# Designing a minibinder against flavodoxin

The target is flavodoxin from Deinococci.

Target sequence: MTSSKRPPAAPFKAIVVYATMFGATEVVAESVAHALAAELGVDVACRDAGWLDLAELPSFDLIVIGSSTWNIGQLPTDWELRLDEVGALDLRGRFVALFGTGDRRGYPDTYLDALDTIARALAPTGCTLIGEWSTAGYVFTDSLALRGDNFVGLGLDEDNDPELTAPRVKLWCAQLAGELRAAGALPAEPVLDRAV

Starting binder: RPYPFTRDLYKVRRRLQNDQSYFGGGGDDDGYYDDYADDEDDLERLKEDIRDVIENNPNLSDDRRRRYLRNLEEIYERQRELIREQ

The predicted pose of the binder on its target:
Amino acid sequence: MTSSKRPPAAPFKAIVVYATMFGATEVVAESVAHALAAELGVDVACRDAGWLDLAELPSFDLIVIGSSTWNIGQLPTDWELRLDEVGALDLRGRFVALFGTGDRRGYPDTYLDALDTIARALAPTGCTLIGEWSTAGYVFTDSLALRGDNFVGLGLDEDNDPELTAPRVKLWCAQLAGELRAAGALPAEPVLDRAV
Amino acid sequence: RPYPFTRDLYKVRRRLQNDQSYFGGGGDDDGYYDDYADDEDDLERLKEDIRDVIENNPNLSDDRRRRYLRNLEEIYERQRELIREQ
């Protein structure tokens, strides 16, 4: 009766990997890892891109990549130096989700642009990108991270809307868990009283 | 009018100082126009103020301190290049 074809033989593994110029995205990344661990029921690693062997990433089922956008649409230095390594990875069968911080008032024309740069670097890897986030309720002028009415990932603003980060992270991590279940990457919720 | 790059350095200084305005005052004319570097000398002074904050922050590990100093120099160099291109 029971089939092993749905779940992987090993436990589901997830990682949050981030780069930041001065720490703001690190705090957010830890919040994301914590909320995601609660949603998935597994430990979630949270690692700084500057100190991680990026060749480890293909061993994870879900890879959450966090980045600030600074200046006029720029990546933080550690992603600028290392995205070619990411693009060289084989991530077929793996899910990737993006989140980012940006200053929508100070840099309204390039809000979250780093997420587009990262998404384009991921294209040759064969990953499945999940976690698009609605632009509803955001005020900005332009972003390369736009995918129709969504951003390519979760958008945050620690400079102008820090109080919105926790509720957005919570809802986004619940959305990721739902997307993973819909894709067959997580087991369905067990049915109570079932003899298995 | 304001150089957009000093906005990032200004925010870095405030975040790293933790507990007061980065200029030490709450006056109505001291923050807005004085928060941005107008030339290379102003930019370098702002960089050195931030370097002092990073170097003296007891909550940074040695690895974090080294990383932040590298990143500070990167922002400074890019902003200096833009000033020189004017």
């Amino acid at each position: 009766m029971t089939s092993s074809k749905r779940p992987p033989a090993a436990p589901f593994k997830a990682i949050v990997v981030y780069a930041t110029m001065f720490g703001a995205t690190e705090v957010v990344a830890e919040s994301v890892a914590h909320a995601l661990a609660a949603e998935l029921g597994v430990d979630v690693a949270c690692r700084d891109a500057g100190w991680l062997d990026l060749a480890e990433l293909p061993s994870f089922d879900l890879i959450v990549i966090g980045s600030s956008t600074w200046n006029i649409g720029q990546l933080p230095t550690d992603w600028e130096l290392r995205l070619d390594e990411v693009g060289a990875l084989d991530l077929r069968g793996r899910f990737v989700a993006l989140f980012g911080t940006g200053d929508r008032r100070g840099y309204p024309d390039t809000y979250l642009d780093a997420l587009d740069t990262i998404a384009r670097a991921l294209a040759p890897t064969g990953c499945t990108l999940i976690g698009e986030w609605s632009t509803a309720g955001y005020v900005f002028t332009d972003s390369l991270a736009l995918r129709g009415d969504n951003f390519v990932g979760l958008g945050l603003d620690e400079d102008n809307d820090p109080e919105l980060t926790a509720p957005r992270v919570k809802l986004w991590c619940a959305q990721l868990a739902g997307e993973l279940r819909a894709a067959g990457a997580l087991p369905a919720e067990p049915v109570l009283d079932r003899a298995v | 009018r304001p150089y957009p790059f000093t906005r990032d350095l200004y925010k870095v200084r405030r975040r790293l100082q933790n507990d007061q305005s980065y200029f030490g005052g709450g006056g109505d004319d001291d923050g807005y126009y004085d928060d941005y570097a107008d030339d290379e000398d102003d930019l370098e002074r702002l960089k050195e103020d931030i370097r002092d904050v990073i170097e003296n922050n007891p909550n940074l590990s040695d690895d974090r301190r080294r990383r932040y100093l590298r990143n500070l120099e990167e922002i400074y160099e890019r902003q200096r290049e833009l000033i020189r291109e004017q």

Nothing here is measured in a lab: all structures are predicted, and each outcome comes from a computed score for the interface.

## Trial 1

Q: Binder R15, in helix 1, rests against target A24. What does R15F do?

A: The swap is predicted to be neutral, so the starting design remains the incumbent, the best design so far. The ring touches target G23 as well as A24, but this broader contact brings no clear gain.

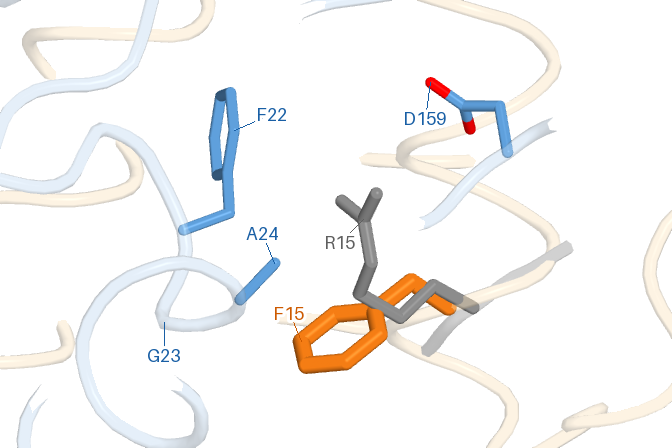
Binder R15F near target F22, G23, A24 and D159, with the old side chain in gray, the new one in orange and target residues in blue. Each close-up shows one of several predicted models, with close polar atoms joined by dashes; the text goes by what most predictions agree on, which may be fewer bonds.

## Trial 2

Q: In helix 3, binder R67 forms salt bridges with target D48 and D78 and leans on W51. Binder R78 touches target W70 and Q74 and pairs with E80. How do R67K and R78K fare together?

A: The pair is superior by the score and enters the incumbent. Both lysines keep the salt bridges and tryptophan contacts, though the contact with target Q74 drops away. Binder Y68 gains a hydrogen bond to the backbone of target G23. Lysine's smaller charged group may fit these acidic patches more easily, but neither swap can be credited alone.

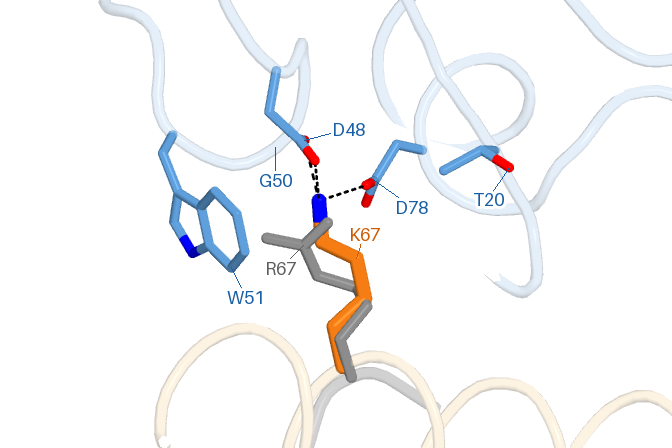
Binder R67K beside target D48, W51 and D78.

## Trial 3

Q: Binder I75, in helix 3, sits against target M21, F22 and W70. What follows from I75M?

A: It is predicted to be beneficial and is carried forward. Methionine meets the same hydrophobic residues, while binder D8 gains contact with target W70 and binder Y68 loses contact with target M21. A flexible, unbranched chain may follow this surface better than isoleucine does.

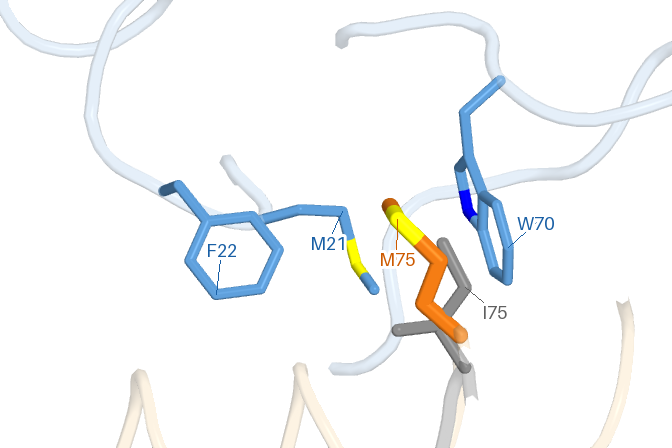
Binder I75M among target M21, F22 and W70.

## Trial 4

Q: Binder E74, in helix 3, touches target W70 and lies near target E80. How does E74V compare with the incumbent?

A: By the score it is superior, and it becomes the new incumbent. Valine keeps the contact with target W70, although binder D8 loses its own. The likely gain is relief from repulsion between neighboring glutamates, with a nonpolar side chain left against the ring.

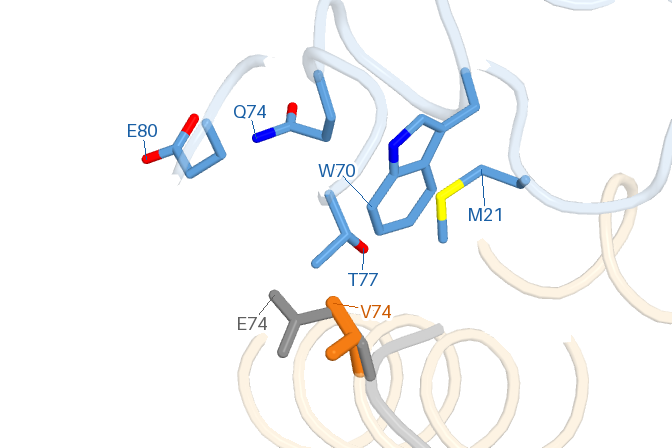
Binder E74V near target W70, T77 and E80.

## Trial 5

Q: Binder N71, in helix 3, hydrogen-bonds to target T77 and the backbone of T20 and M21, while nestling against M21 and F22. What is the effect of N71K?

A: The swap is predicted to be strongly deleterious and is dropped. Lysine keeps the bond to target T20 and adds a salt bridge to D78, but gives up the bonds to M21 and T77. Target F22 also loses its hydrogen bond with binder Y68 and its contact with binder L72. The short amide apparently fits a polar site where a long, charged chain disturbs its neighbors.

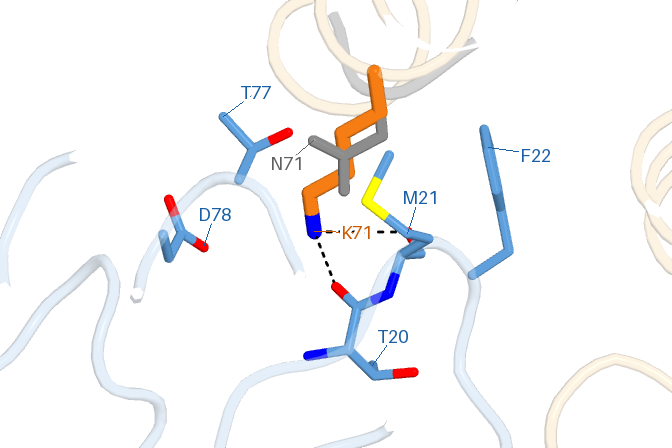
Binder N71K with target T20, M21, F22, T77 and D78.

## Trial 6

Q: Binder D63, in helix 3, lies against target W51. What happens with D63S?

A: The predicted effect is neutral, and the incumbent stands. Serine still touches target W51, which suggests that this contact does not need a negative charge.

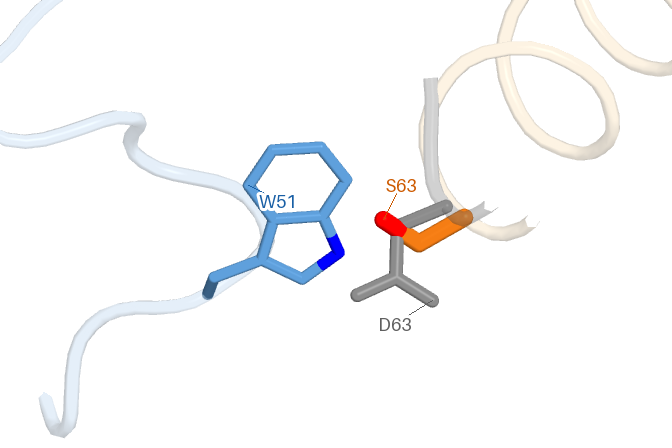
Binder D63S next to target W51.

## Trial 7

Q: In the incumbent, binder K78 in helix 3 leans on target W70. How does K78P fare?

A: It is inferior by the score, so lysine stays. Proline makes no consistent contact with the target, and binder L82 parts from target I72, although binder I54 now reaches target F22. Proline lacks the backbone NH needed for helical hydrogen bonding, so it may distort this stretch as well as remove a contact.

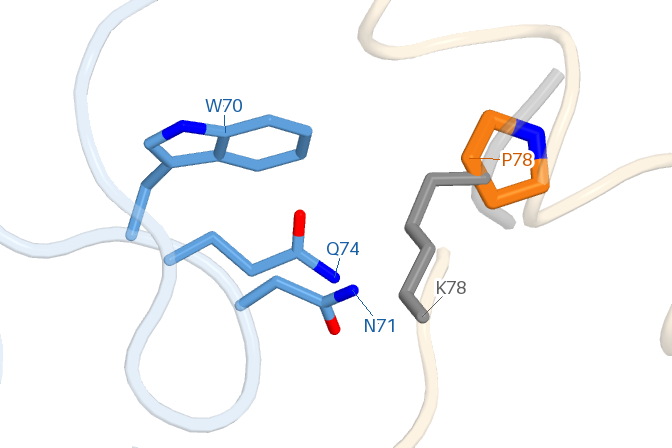
Binder K78P near target W70, N71 and Q74.

## Trial 8

Q: Binder K11, in helix 1, forms salt bridges with target D103 and D159. Binder L72, in helix 3, touches target F22. What do K11F and L72Q do together?

A: They are predicted to be deleterious, and neither is kept. Phenylalanine loses the salt bridges and only grazes target D103, which now has the like charge of binder D8 nearby. Glutamine still meets target F22. Lost charge pairing is a plausible cause, though placing a polar amide against an aromatic ring may also contribute.

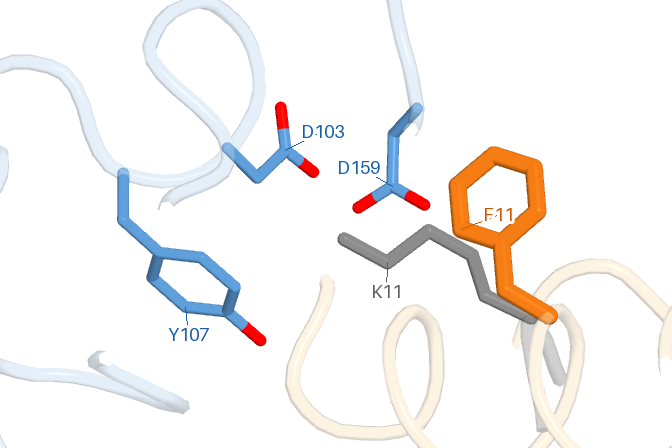
Binder K11F beside target D103, Y107 and D159.

## Trial 9

Q: Binder F5, in helix 1, only brushes target N71 and Y107. What comes of F5S?

A: The design is about level with the incumbent by the score and is not adopted. Serine touches target Y107 and hydrogen-bonds through its backbone to target N71, which also gains a bond from binder D8. Meanwhile, binder N71 loses its bond to target T20, and binder L82 leaves target I72. These gains and losses may cancel.

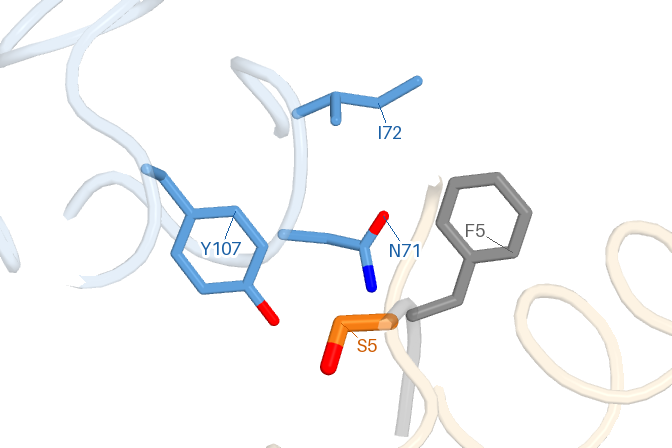
Binder F5S with target N71, I72 and Y107.

## Trial 10

Q: In helix 1, binder K11 pairs with target D103 and D159, and binder V12 touches target F22. How does K11A with V12W compare?

A: The combination is inferior by the score and is set aside. Alanine forms no salt bridges and scarcely reaches target D159. Tryptophan stays against target F22, but binder Y68 loses its bond to that residue's backbone, and binder N71 loses its links to target F22 and T77. Both the missing charge and crowding by the larger ring could be responsible.

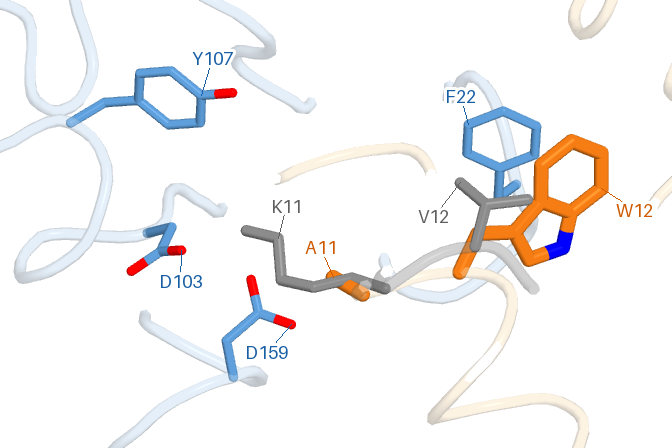
Binder K11A and V12W near target F22, D103, Y107 and D159.

## Trial 11

Q: Binder R64, in helix 3, makes a salt bridge with target E26. What does R64N do?

A: This swap is predicted to be neutral, leaving the incumbent in place. Asparagine hydrogen-bonds to target E26, so an uncharged polar partner seems able to stand in for the salt bridge.

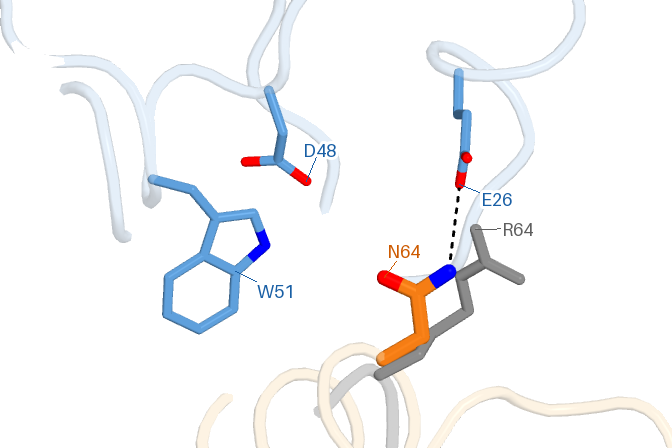
Binder R64N beside target E26, D48 and W51.

## Trial 12

Q: In helix 3, binder L72 touches target F22, and binder M75 spans target M21, F22 and W70. What happens with L72R and M75A?

A: The result is far inferior by the score, and both swaps are discarded. Arginine still lies against target F22, but alanine reaches only W70. Binder N71 also loses its bond to target T20, and binder L82 its contact with target I72. The pair probably strips cover from a hydrophobic patch while putting a charge beside it, effects this trial cannot separate.

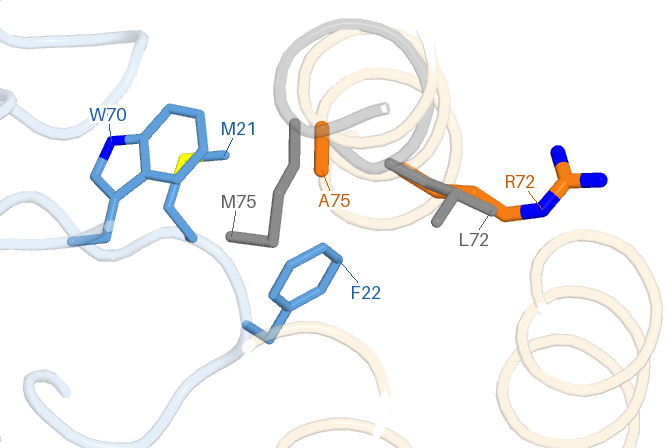
Binder L72R and M75A with target M21, F22 and W70.

## Trial 13

Q: Binder L82, late in helix 3, rests on target I72. What is the effect of L82Q?

A: The prediction is neutral, and leucine is retained. Glutamine trades the nonpolar contact for a hydrogen bond to target N71, while the binder's own N71 loses its bond to target T20. Position 82 appears to accept either kind of side chain.

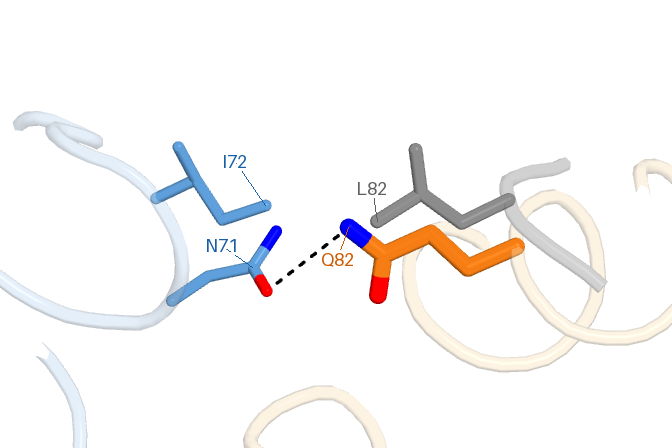
Binder L82Q next to target N71 and I72.

## Trial 14

Q: In helix 3, binder K67 pairs with target D48 and D78 and touches W51. Binder R70 pairs with target D78 and touches T77. How do K67M and R70Y fare?

A: Together they are predicted to be deleterious, so the incumbent holds. Methionine keeps the contact with target W51 and tyrosine the one with T77, but the salt bridges are gone. This acidic patch seems to need positive charge as well as surface contact, though each swap's share of the loss is unknown.

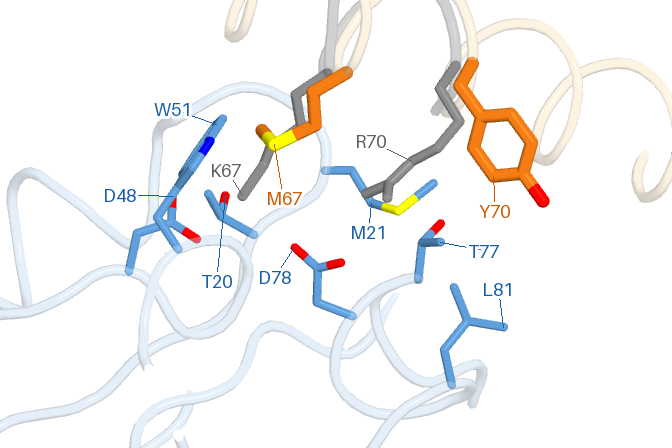
Binder K67M and R70Y near target D48, W51, T77 and D78.

## Trial 15

Q: Binder M75 lies across target M21, F22 and W70. What does M75A do on its own?

A: It is inferior by the score and is not kept. Alanine touches target W70 but falls short of M21 and F22, supporting the idea that this position needs nonpolar bulk. The loss is smaller than in trial 12, which suggests that L72R adds harm of its own there.

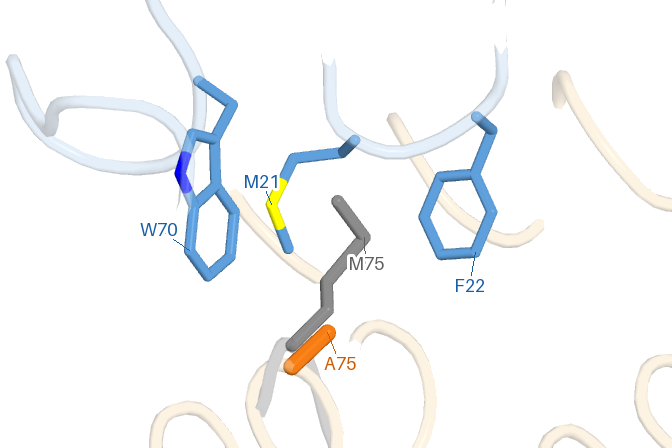
Binder M75A among target M21, F22 and W70.

## Trial 16

Q: Binder R15, in helix 1, now only skims target A24, and binder R64, in helix 3, pairs with target E26. What comes of R15F with R64K?

A: The pair is predicted to be beneficial and joins the incumbent. Phenylalanine covers target G23 and A24, while lysine keeps the salt bridge and adds contact with target W51. Binder L16 also reaches target F22. R15F alone is neutral in trial 1, but on a different background, so the gain could come from R64K, from the combination, or from the ring suiting the newer design.

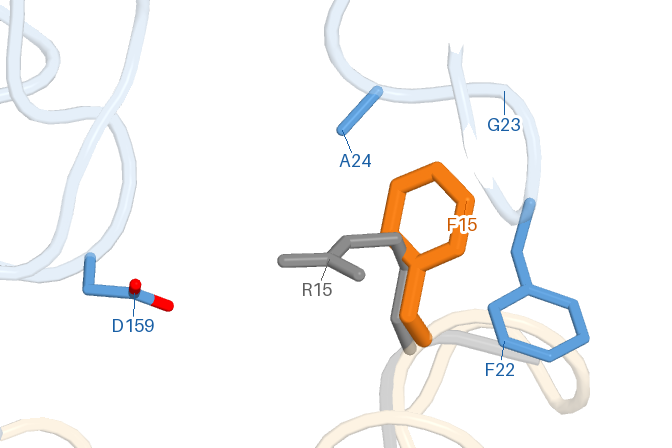
Binder R15F beside target F22, G23, A24 and D159.

## The final design

The incumbent after trial 16 is the best overall. It carries R15F, R64K, R67K, E74V, I75M and R78K, is far superior to the start by the score, and has a confidently predicted interface.

Final binder: RPYPFTRDLYKVRRFLQNDQSYFGGGGDDDGYYDDYADDEDDLERLKEDIRDVIENNPNLSDDKRRKYLRNLEVMYEKQRELIREQ

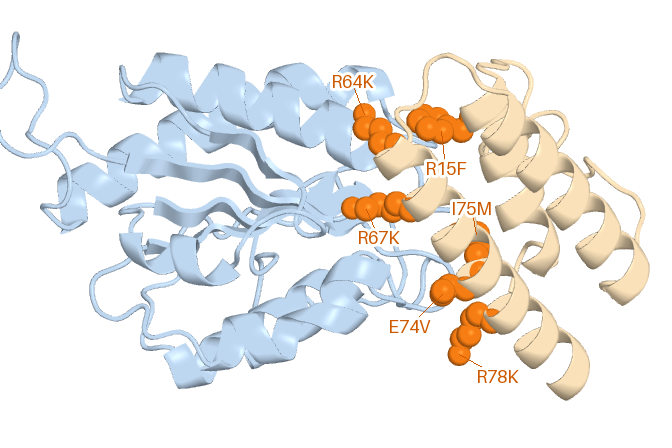
The whole final complex, with the target in pale blue, the binder in pale orange and side chains that differ from the start as orange spheres.

## What this target wants from a binder

The predictions favor nonpolar cover over target M21, F22 and W70. At binder position 75, methionine does better than either isoleucine or alanine, and at 74 valine does better than glutamate. Binder V12, L16, Y68 and L72 gather around target F22. Beside them, binder N71 supplies a compact amide that bonds to target T77 and the backbone of M21, and it is strongly preferred to lysine.

Around this center, the favored designs meet acidic residues with positive charge: binder K11 faces target D103 and D159, binder K67 faces target D48 and D78, and binder R70 also faces target D78. The evidence for these charges comes from paired swaps, so their individual weights are uncertain. The best design also sets binder K64 by target E26 and W51, and binder F15 over target G23 and A24. Binder positions 5, 63 and 82 tolerate the polar swaps tried.

The predictions argue against removing the positive charges at binder positions 11, 67 and 70, placing an acid near target E80, or putting proline into helix 3 at position 78. The largest predicted losses come from replacing binder N71 with a long, charged chain, and from shrinking binder M75 while bringing a charge to position 72.